# Side-chain requirements for a nanobody against RelE

An arginine beside a tryptophan, on a strand of the addiction module toxin RelE, marks the site examined here. Around it lie flanking loops and a helix bearing a phenylalanine. The binder is a nanobody, and numbering runs sequentially along each chain. Every binding verdict comes from a calculation on a predicted interface, so neither structures nor outcomes are measured.

Target sequence: MPTFEKQWKEANLSDDDLKDLEVFLCEHPEAGDLIQGTGGLRKLRWSIPGKGKSGGIRTLYVDFAAYEQIHMITCFRKANKESLSKAEKQSIKSLIDQIKDNLRKKRSSK

Starting nanobody: QVQLVETGGGLVQPGGSLRLSCTASGFSIIDFPMTWYRQAPGKQRELVAVINDSARYINYTDSVRGRFTISRDNTKNMVYLQMNSLKPEDTAVYYCNVGSSSSWGQGTQVTVSS

Predicted complex (target, then binder):
């Protein structure tokens, strides 16, 4: 899975553009729609007013509320991808499960 | 040119109602979460309400929950804030925003006074 940062740059969006999204998600971690079958992945449509092309960007993230962390998983332009495939959802679920496991181990070892 | 214009403010008595409108131009709101903020004199700007792009996520700051209702009309490119049971503490300049962008309009003044 390409990283969020790589996909964000490929969508011609800057670090400053990302700052606004990060502030919003910190304030509204449940604003994204839950994607079934992923163990907590949320999708939020985003765009920068006045910046470029038609179509928004889909941002995909997980809110690990028990650990006070939001993980930005990936993003893609609406024009390039409408939804996740069943295989992609399963792959993301495995990733999310691994992140949860790592967070649990960190908490246990302190 | 991207603009957000707030209207509908005014002077009302405690217990009264107002409906604020936010008109967007230069972009379509359909792809964005939209928010209302307010700023009282001498205070920091604070969140009032948020509605996501699909309208399936709606949230409010605790002091207005149950009294205010955010909604959107994507065909008119507008966002609304219905304010009921207004209190003096609701007195502020109200701003709409796209996501949490740093671009603000002039806002609309709401004054609740007996």
């Amino acid at each position: 899975m390409p990283t969020f940062e790589k996909q964000w740059k490929e969508a011609n969006l800057s670090d400053d553009d990302l700052k606004d999204l990060e502030v919003f998600l910190c304030e509204h971690p449940e604003a994204g729609d839950l994607i079934q079958g992923t163990g907590g992945l949320r999708k939020l449509r985003w765009s920068i007013p006045g910046k470029g092309k038609s179509g928004g960007i889909r941002t995909l993230y997980v809110d690990f509320a028990a650990y006070e962390q939001i993980h930005m998983i990936t993003c893609f332009r609406k024009a390039n991808k409408e939804s996740l495939s069943k295989a992609e959802k399963q792959s993301i679920k495995s990733l999310i499960d691994q992140i949860k496991d790592n967070l649990r181990k960190k908490r246990s070892s302190k | 040119q991207v603009q957000l214009v707030e209207t509908g403010g005014g002077l009302v008595q405690p217990g009264g109602s107002l409906r604020l409108s936010c008109t967007a131009s230069g972009f379509s709101i359909i792809d964005f979460p939209m928010t209302w903020y307010r700023q009282a004199p001498g205070k920091q700007r604070e969140l009032v309400a948020v509605i996501n792009d699909s309208a399936r996520y709606i949230n409010y700051t605790d002091s207005v929950r149950g009294r205010f209702t955010i909604s959107r009309d994507n065909t008119k490119n507008m966002v609304y804030l219905q304010m009921n049971s207004l209190k003096p503490e609701d007195t502020a300049v109200y701003y709409c925003n796209v996501g949490s962008s740093s671009s603000w309009g002039q806002g609309t003044q709401v004054t609740v006074s007996s």

Initially, the binder's CDR1 lies along target residues L44 to P49, CDR2 reaches the target loop from H28 to D33, and CDR3 meets the helix at target F24. Each candidate is built from and compared with the reference, the best design so far.

## 1. D31Q, T35E, D53M and Y57V

With these swaps, the nanobody is predicted to bind more loosely. Binder D31 and D53 give up the charges that pair with target R45, Y57 loses the ring lying against target E30 and A31, and T35E puts an acid near target F24. No reliable pose emerges, and no single swap can be blamed.

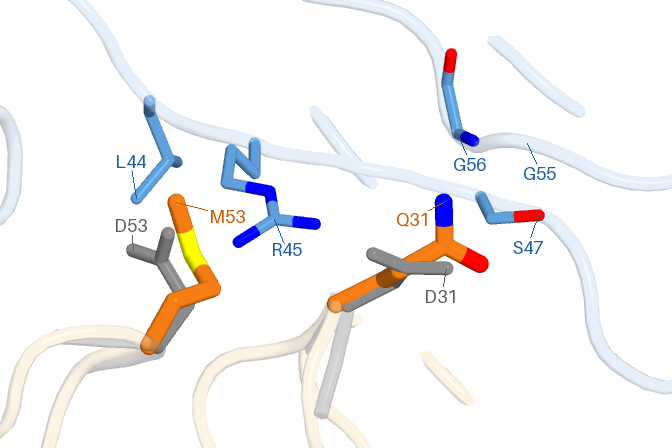
D31Q and D53M are overlaid on the earlier pose near target R45 and S47, with old side chains gray, new ones orange and target residues blue. Dashes in these pictures mark polar contacts in a single prediction; the text follows the consensus of the predictions, so the two can differ.

## 2. P33F, D53T, Y57S and S100Y

For this candidate, predicted binding deteriorates. Aromatic rings replace binder P33 and S100, both against target F24, while binder positions 53 and 57 lose their charge and ring, respectively. Crowding is plausible, but the pose is uncertain. The starting design remains the reference.

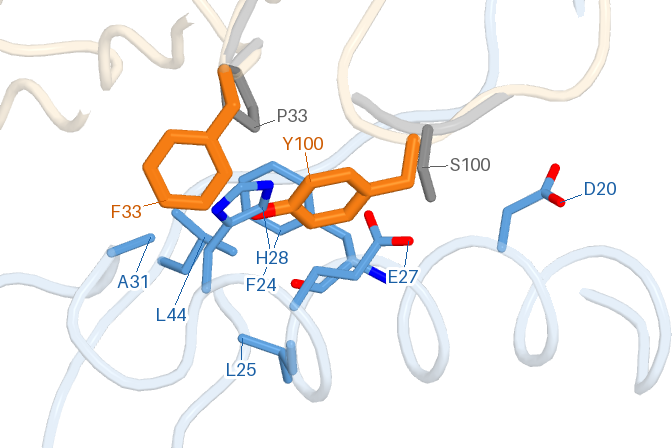
S100Y and P33F are overlaid on the earlier pose near target F24, E27 and L44.

## 3. F32L

The computed effect of F32L is strongly favorable for binding. In CDR1, the phenylalanine rests on target S47, I48 and P49, whereas leucine lies against W46 and S47. Binder D31 gains a backbone hydrogen bond with target S47 and a salt bridge with target R58. Binder S100 trades its hydrogen bond to the target D20 backbone for one to E27, while binder N52 and S54 lose theirs to target D33.

The smaller side chain may let CDR1 settle closer to the target strand. This candidate becomes the reference.

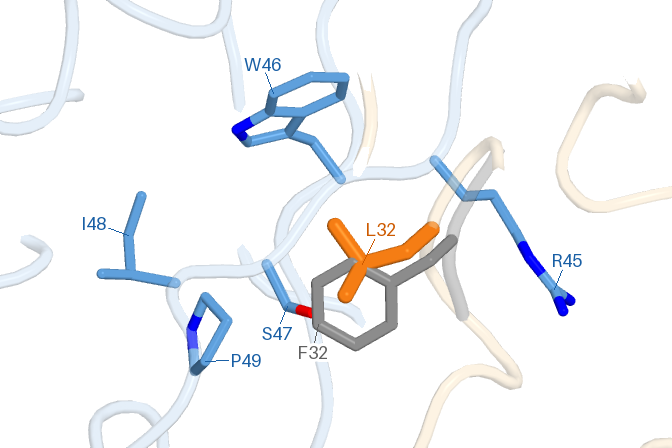
F32L is shown with target W46, S47, I48 and P49.

## 4. D31E

D31E weakens predicted affinity. Glutamate keeps the salt bridges to target R45 and R58 and adds one to K78, but loses the backbone hydrogen bond with target S47 and the packing against G56. Close fit to the strand seems to matter more than an extra charge pair.

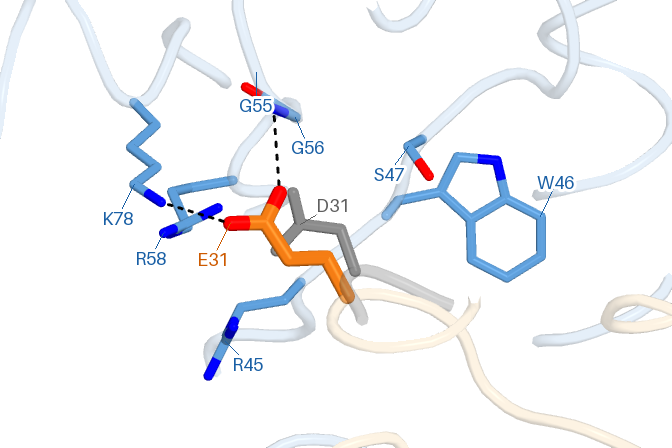
D31E is shown with target R45, S47, R58 and K78.

## 5. P33Y

With P33Y, the nanobody is expected to bind far more loosely. This CDR1 proline nestles among target F24, L44 and W46, and the tyrosine variant cannot be placed with confidence. A large phenolic ring probably fits this hydrophobic patch poorly.

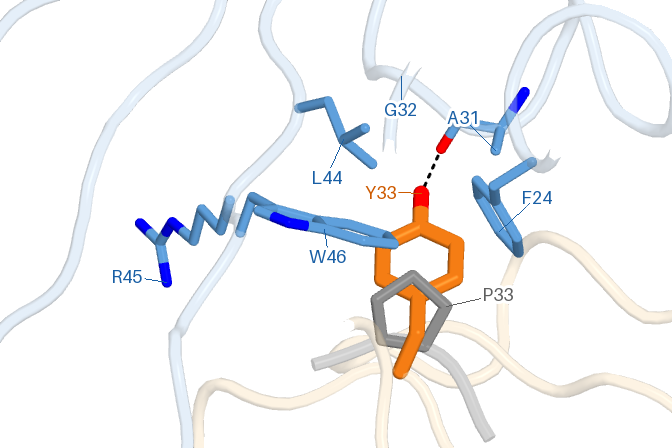
P33Y is shown with target F24, L44 and W46.

## 6. V50L

For V50L, modelled binding stays about the same. Either side chain at this CDR2 position touches target F24 and H28. Binder N52 regains its hydrogen bond to target D33, and binder D53 gains a backbone hydrogen bond to target R45 but sits near the like charge of target D33. These changes may offset each other, and valine is kept.

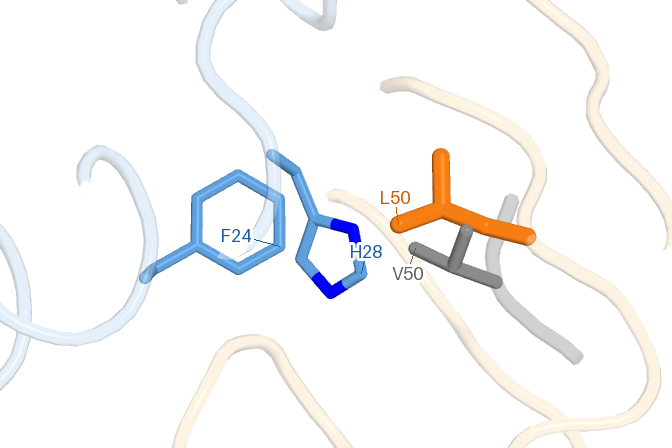
V50L is shown with target F24 and H28.

## 7. D53E

The predicted effect of D53E is favorable. In CDR2, aspartate forms a salt bridge with target R45, while glutamate instead hydrogen-bonds to that residue's backbone and still packs against it. The extra methylene may supply the reach needed for the strand. E53 joins L32 in the reference.

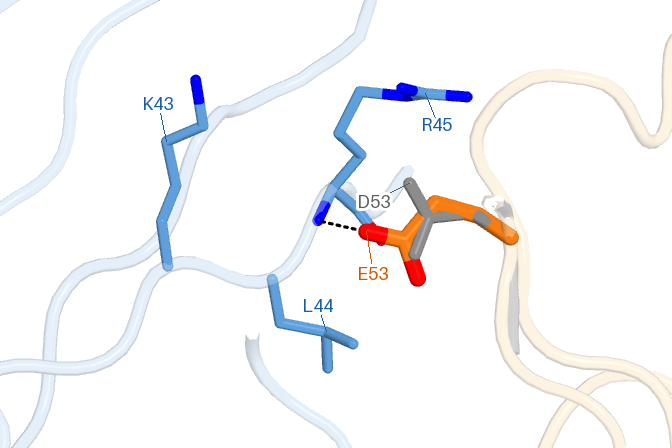
D53E is shown with target K43, L44 and R45.

## 8. F27V, D31T, V50L and R56H

Together these swaps sharply weaken predicted affinity, leaving no dependable pose. They replace binder F27, which rests on target P49; binder D31, which pairs with target R45 and R58; and binder R56, which pairs with target D33. V50L alone is neutral on the previous reference, so suspicion falls on the other swaps.

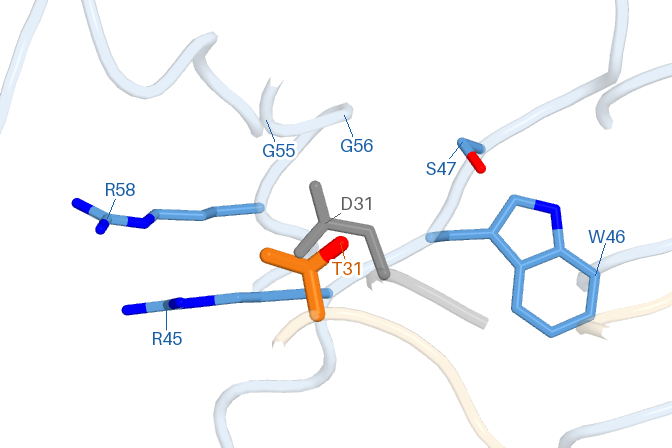
D31T is shown with target R45, W46, S47 and R58.

## 9. D31N

With D31N, the nanobody is predicted to bind more loosely. Asparagine keeps the packing against target R45 and the backbone bond with W46, and hydrogen-bonds to the target backbone at G55 instead of G56. It loses the salt bridges to target R45 and R58 and the backbone bond with S47. Binder E53 gains a salt bridge to target R45, apparently insufficient compensation in this background.

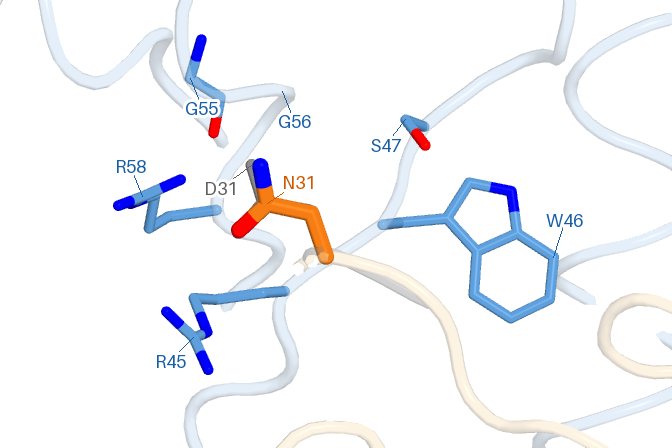
D31N is shown with target R45, G55, G56 and R58.

## 10. A55S

For A55S, expected binding is essentially unchanged. Neither residue at this CDR2 position makes lasting contact with the target, which probably explains the indifference. The reference keeps alanine.

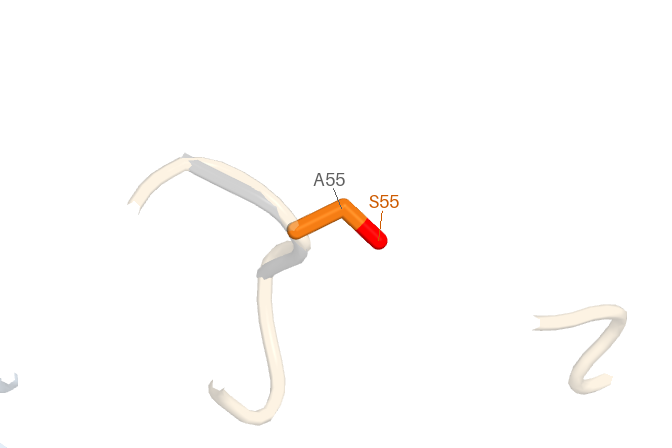
A55S is shown with no target residue near enough to draw.

## 11. L32I

The computed effect of L32I is roughly neutral. Leucine touches target W46, S47 and P49, while isoleucine retains only W46. Aliphatic contact with the tryptophan may therefore be what counts here. Leucine stays.

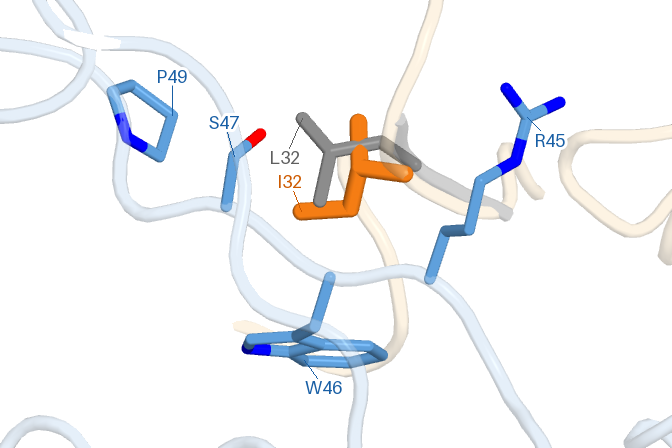
L32I is shown with target W46, S47 and P49.

## 12. D31Y

D31Y greatly weakens modelled affinity. Tyrosine lies against target R45, G55 and G56, but forfeits aspartate's salt bridges and its hydrogen bonds with the target backbone at S47 and G56. Binder I30 also loses a backbone bond to target R45, and binder S100 its packing against target F24. The ring's bulk seems to disturb the wider interface.

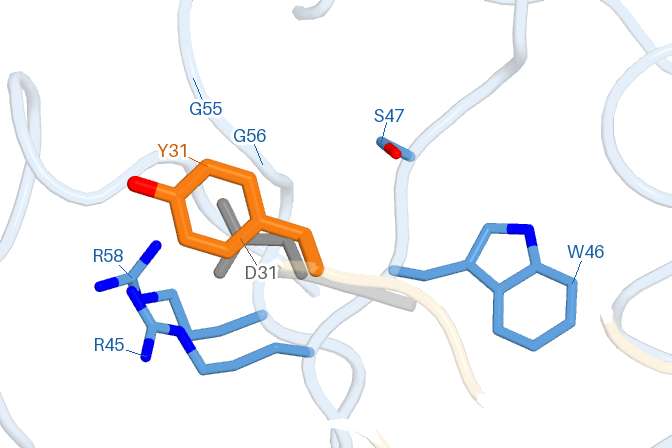
D31Y is shown with target R45, G55 and G56.

## 13. P33E

With P33E, predicted binding is much looser, and the binder's placement is unresolved. Glutamate would bring a charge to the spot where proline meets target F24, L44 and W46, and shedding water there is probably costly.

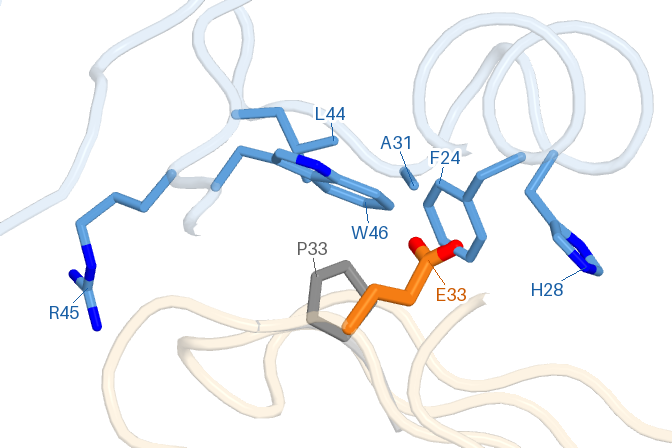
P33E is overlaid on the earlier pose near target F24, L44 and W46.

## 14. P33Q

For P33Q, computed binding deteriorates severely, again without a trustworthy pose. Glutamine is uncharged, so charge alone cannot explain this position's sensitivity. Proline's compact fit against target F24, L44 and W46, or its restraint of the CDR1 backbone, is a likelier explanation.

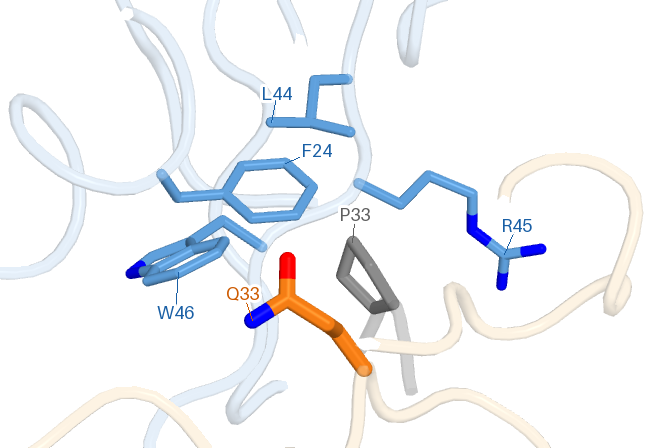
P33Q is shown with target F24, L44 and W46.

## 15. N52D

The predicted effect of N52D is strongly unfavorable. In CDR2, asparagine hydrogen-bonds to the backbone of target A31. Aspartate lacks the amide donor and would place a negative charge near target D33. Either could matter, but no convincing pose is available to distinguish them.

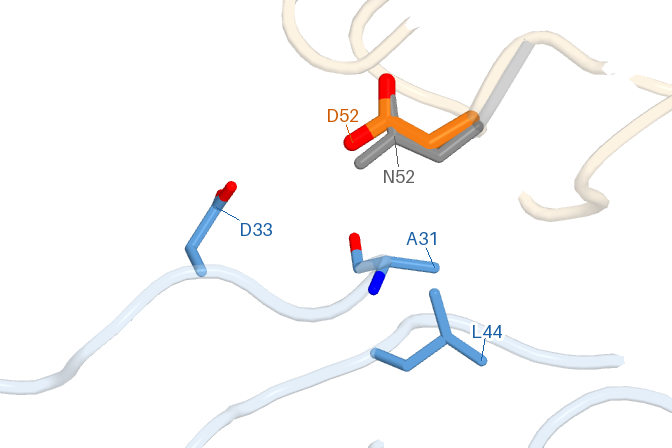
N52D is overlaid on the earlier pose near target A31 and D33.

## 16. F27I, P33A, E53D and Y57A

This combination greatly weakens expected affinity and leaves the pose in doubt. Each swap shrinks a contacting binder residue: F27 at target P49, P33 in the hydrophobic patch, E53 at target R45, and Y57 at target H28, E30 and A31. Cumulative loss of packing is a plausible cause.

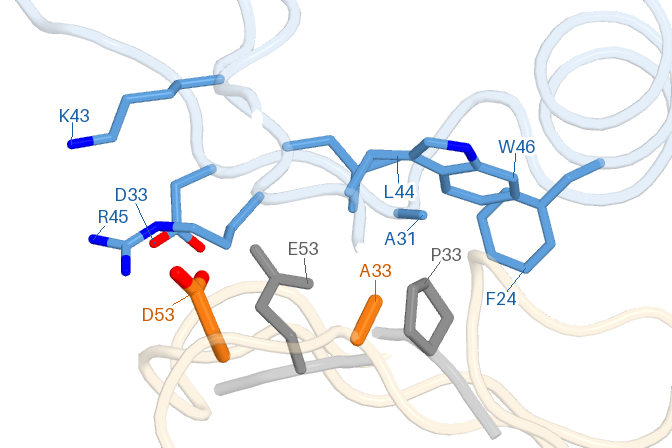
P33A and E53D are shown with target F24, L44, R45 and W46.

## 17. L32Y, P33I, S100V and S101H

With these swaps, the nanobody is predicted to bind far more loosely. Binder positions 32 and 33 grow bulkier beside target W46, S100V removes the hydroxyl available to bond with target E27, and S101H enlarges a residue that only grazes target D20. The pose is unreliable and the effects are inseparable. The reference still carries only F32L and D53E.

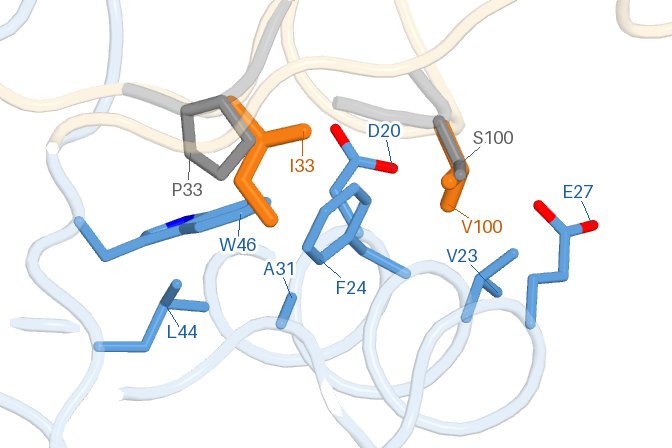
S100V and P33I are overlaid on the earlier pose near target F24, E27 and W46.

## 18. D31N, R56S, S101G and S102P

For this candidate, predicted binding improves. Binder N31 lacks aspartate's salt bridges, but hydrogen-bonds to target R45 and the G55 backbone while preserving backbone pairing with W46 and S47. Binder R56S exchanges a salt bridge with target D33 for a hydrogen bond. In CDR3, G101 and P102 make no persistent contact, where the serines brush target D20. Binder E53 gains packing against target L44, and framework W104 against target P49.

Because D31N alone is predicted to weaken the same reference, the gain depends on one or more accompanying swaps. Glycine and proline might reshape CDR3, but no candidate isolates their effect. All these swaps are carried forward.

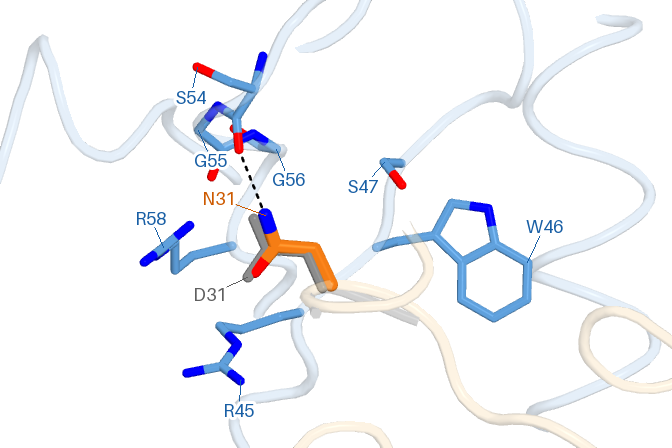
D31N is shown with target R45, W46, S47 and G55.

## What the predictions favor

Candidate 18 is the best design overall and is predicted to bind far better than the start. It carries D31N, F32L, D53E, R56S, S101G and S102P.

Final nanobody: QVQLVETGGGLVQPGGSLRLSCTASGFSIINLPMTWYRQAPGKQRELVAVINESASYINYTDSVRGRFTISRDNTKNMVYLQMNSLKPEDTAVYYCNVGSGPSWGQGTQVTVSS

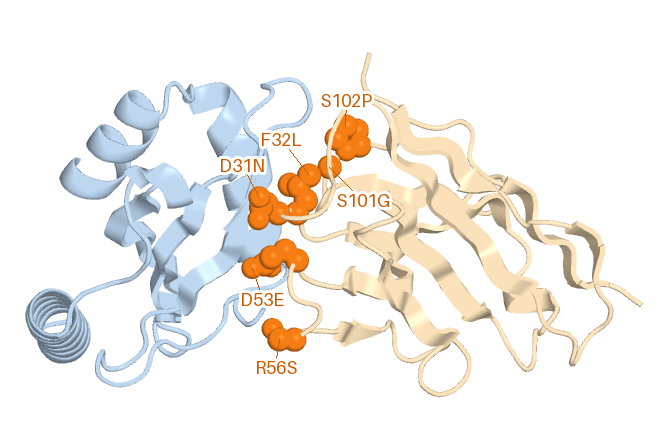
The final complex is shown with the target pale blue, the binder pale orange and side chains that differ from the start as orange spheres.

The predictions favor a CDR1 that pairs its backbone with target W46 and S47. Binder position 31 suits a short polar side chain, either aspartate or, alongside the final accompanying swaps, asparagine. Position 32 suits leucine or isoleucine against target W46, and position 33 favors proline against target F24, L44 and W46.

In CDR2, the models favor valine or leucine at 50, asparagine at 52 for the target A31 backbone, and glutamate at 53 for the target R45 backbone. Binder F27, Y57 and S100 supply further contacts, though none is tested alone. The swaps to avoid, on these predictions, are longer or bulkier side chains at binder position 31, a return to phenylalanine at 32, replacement of proline at 33, and an acid at 52.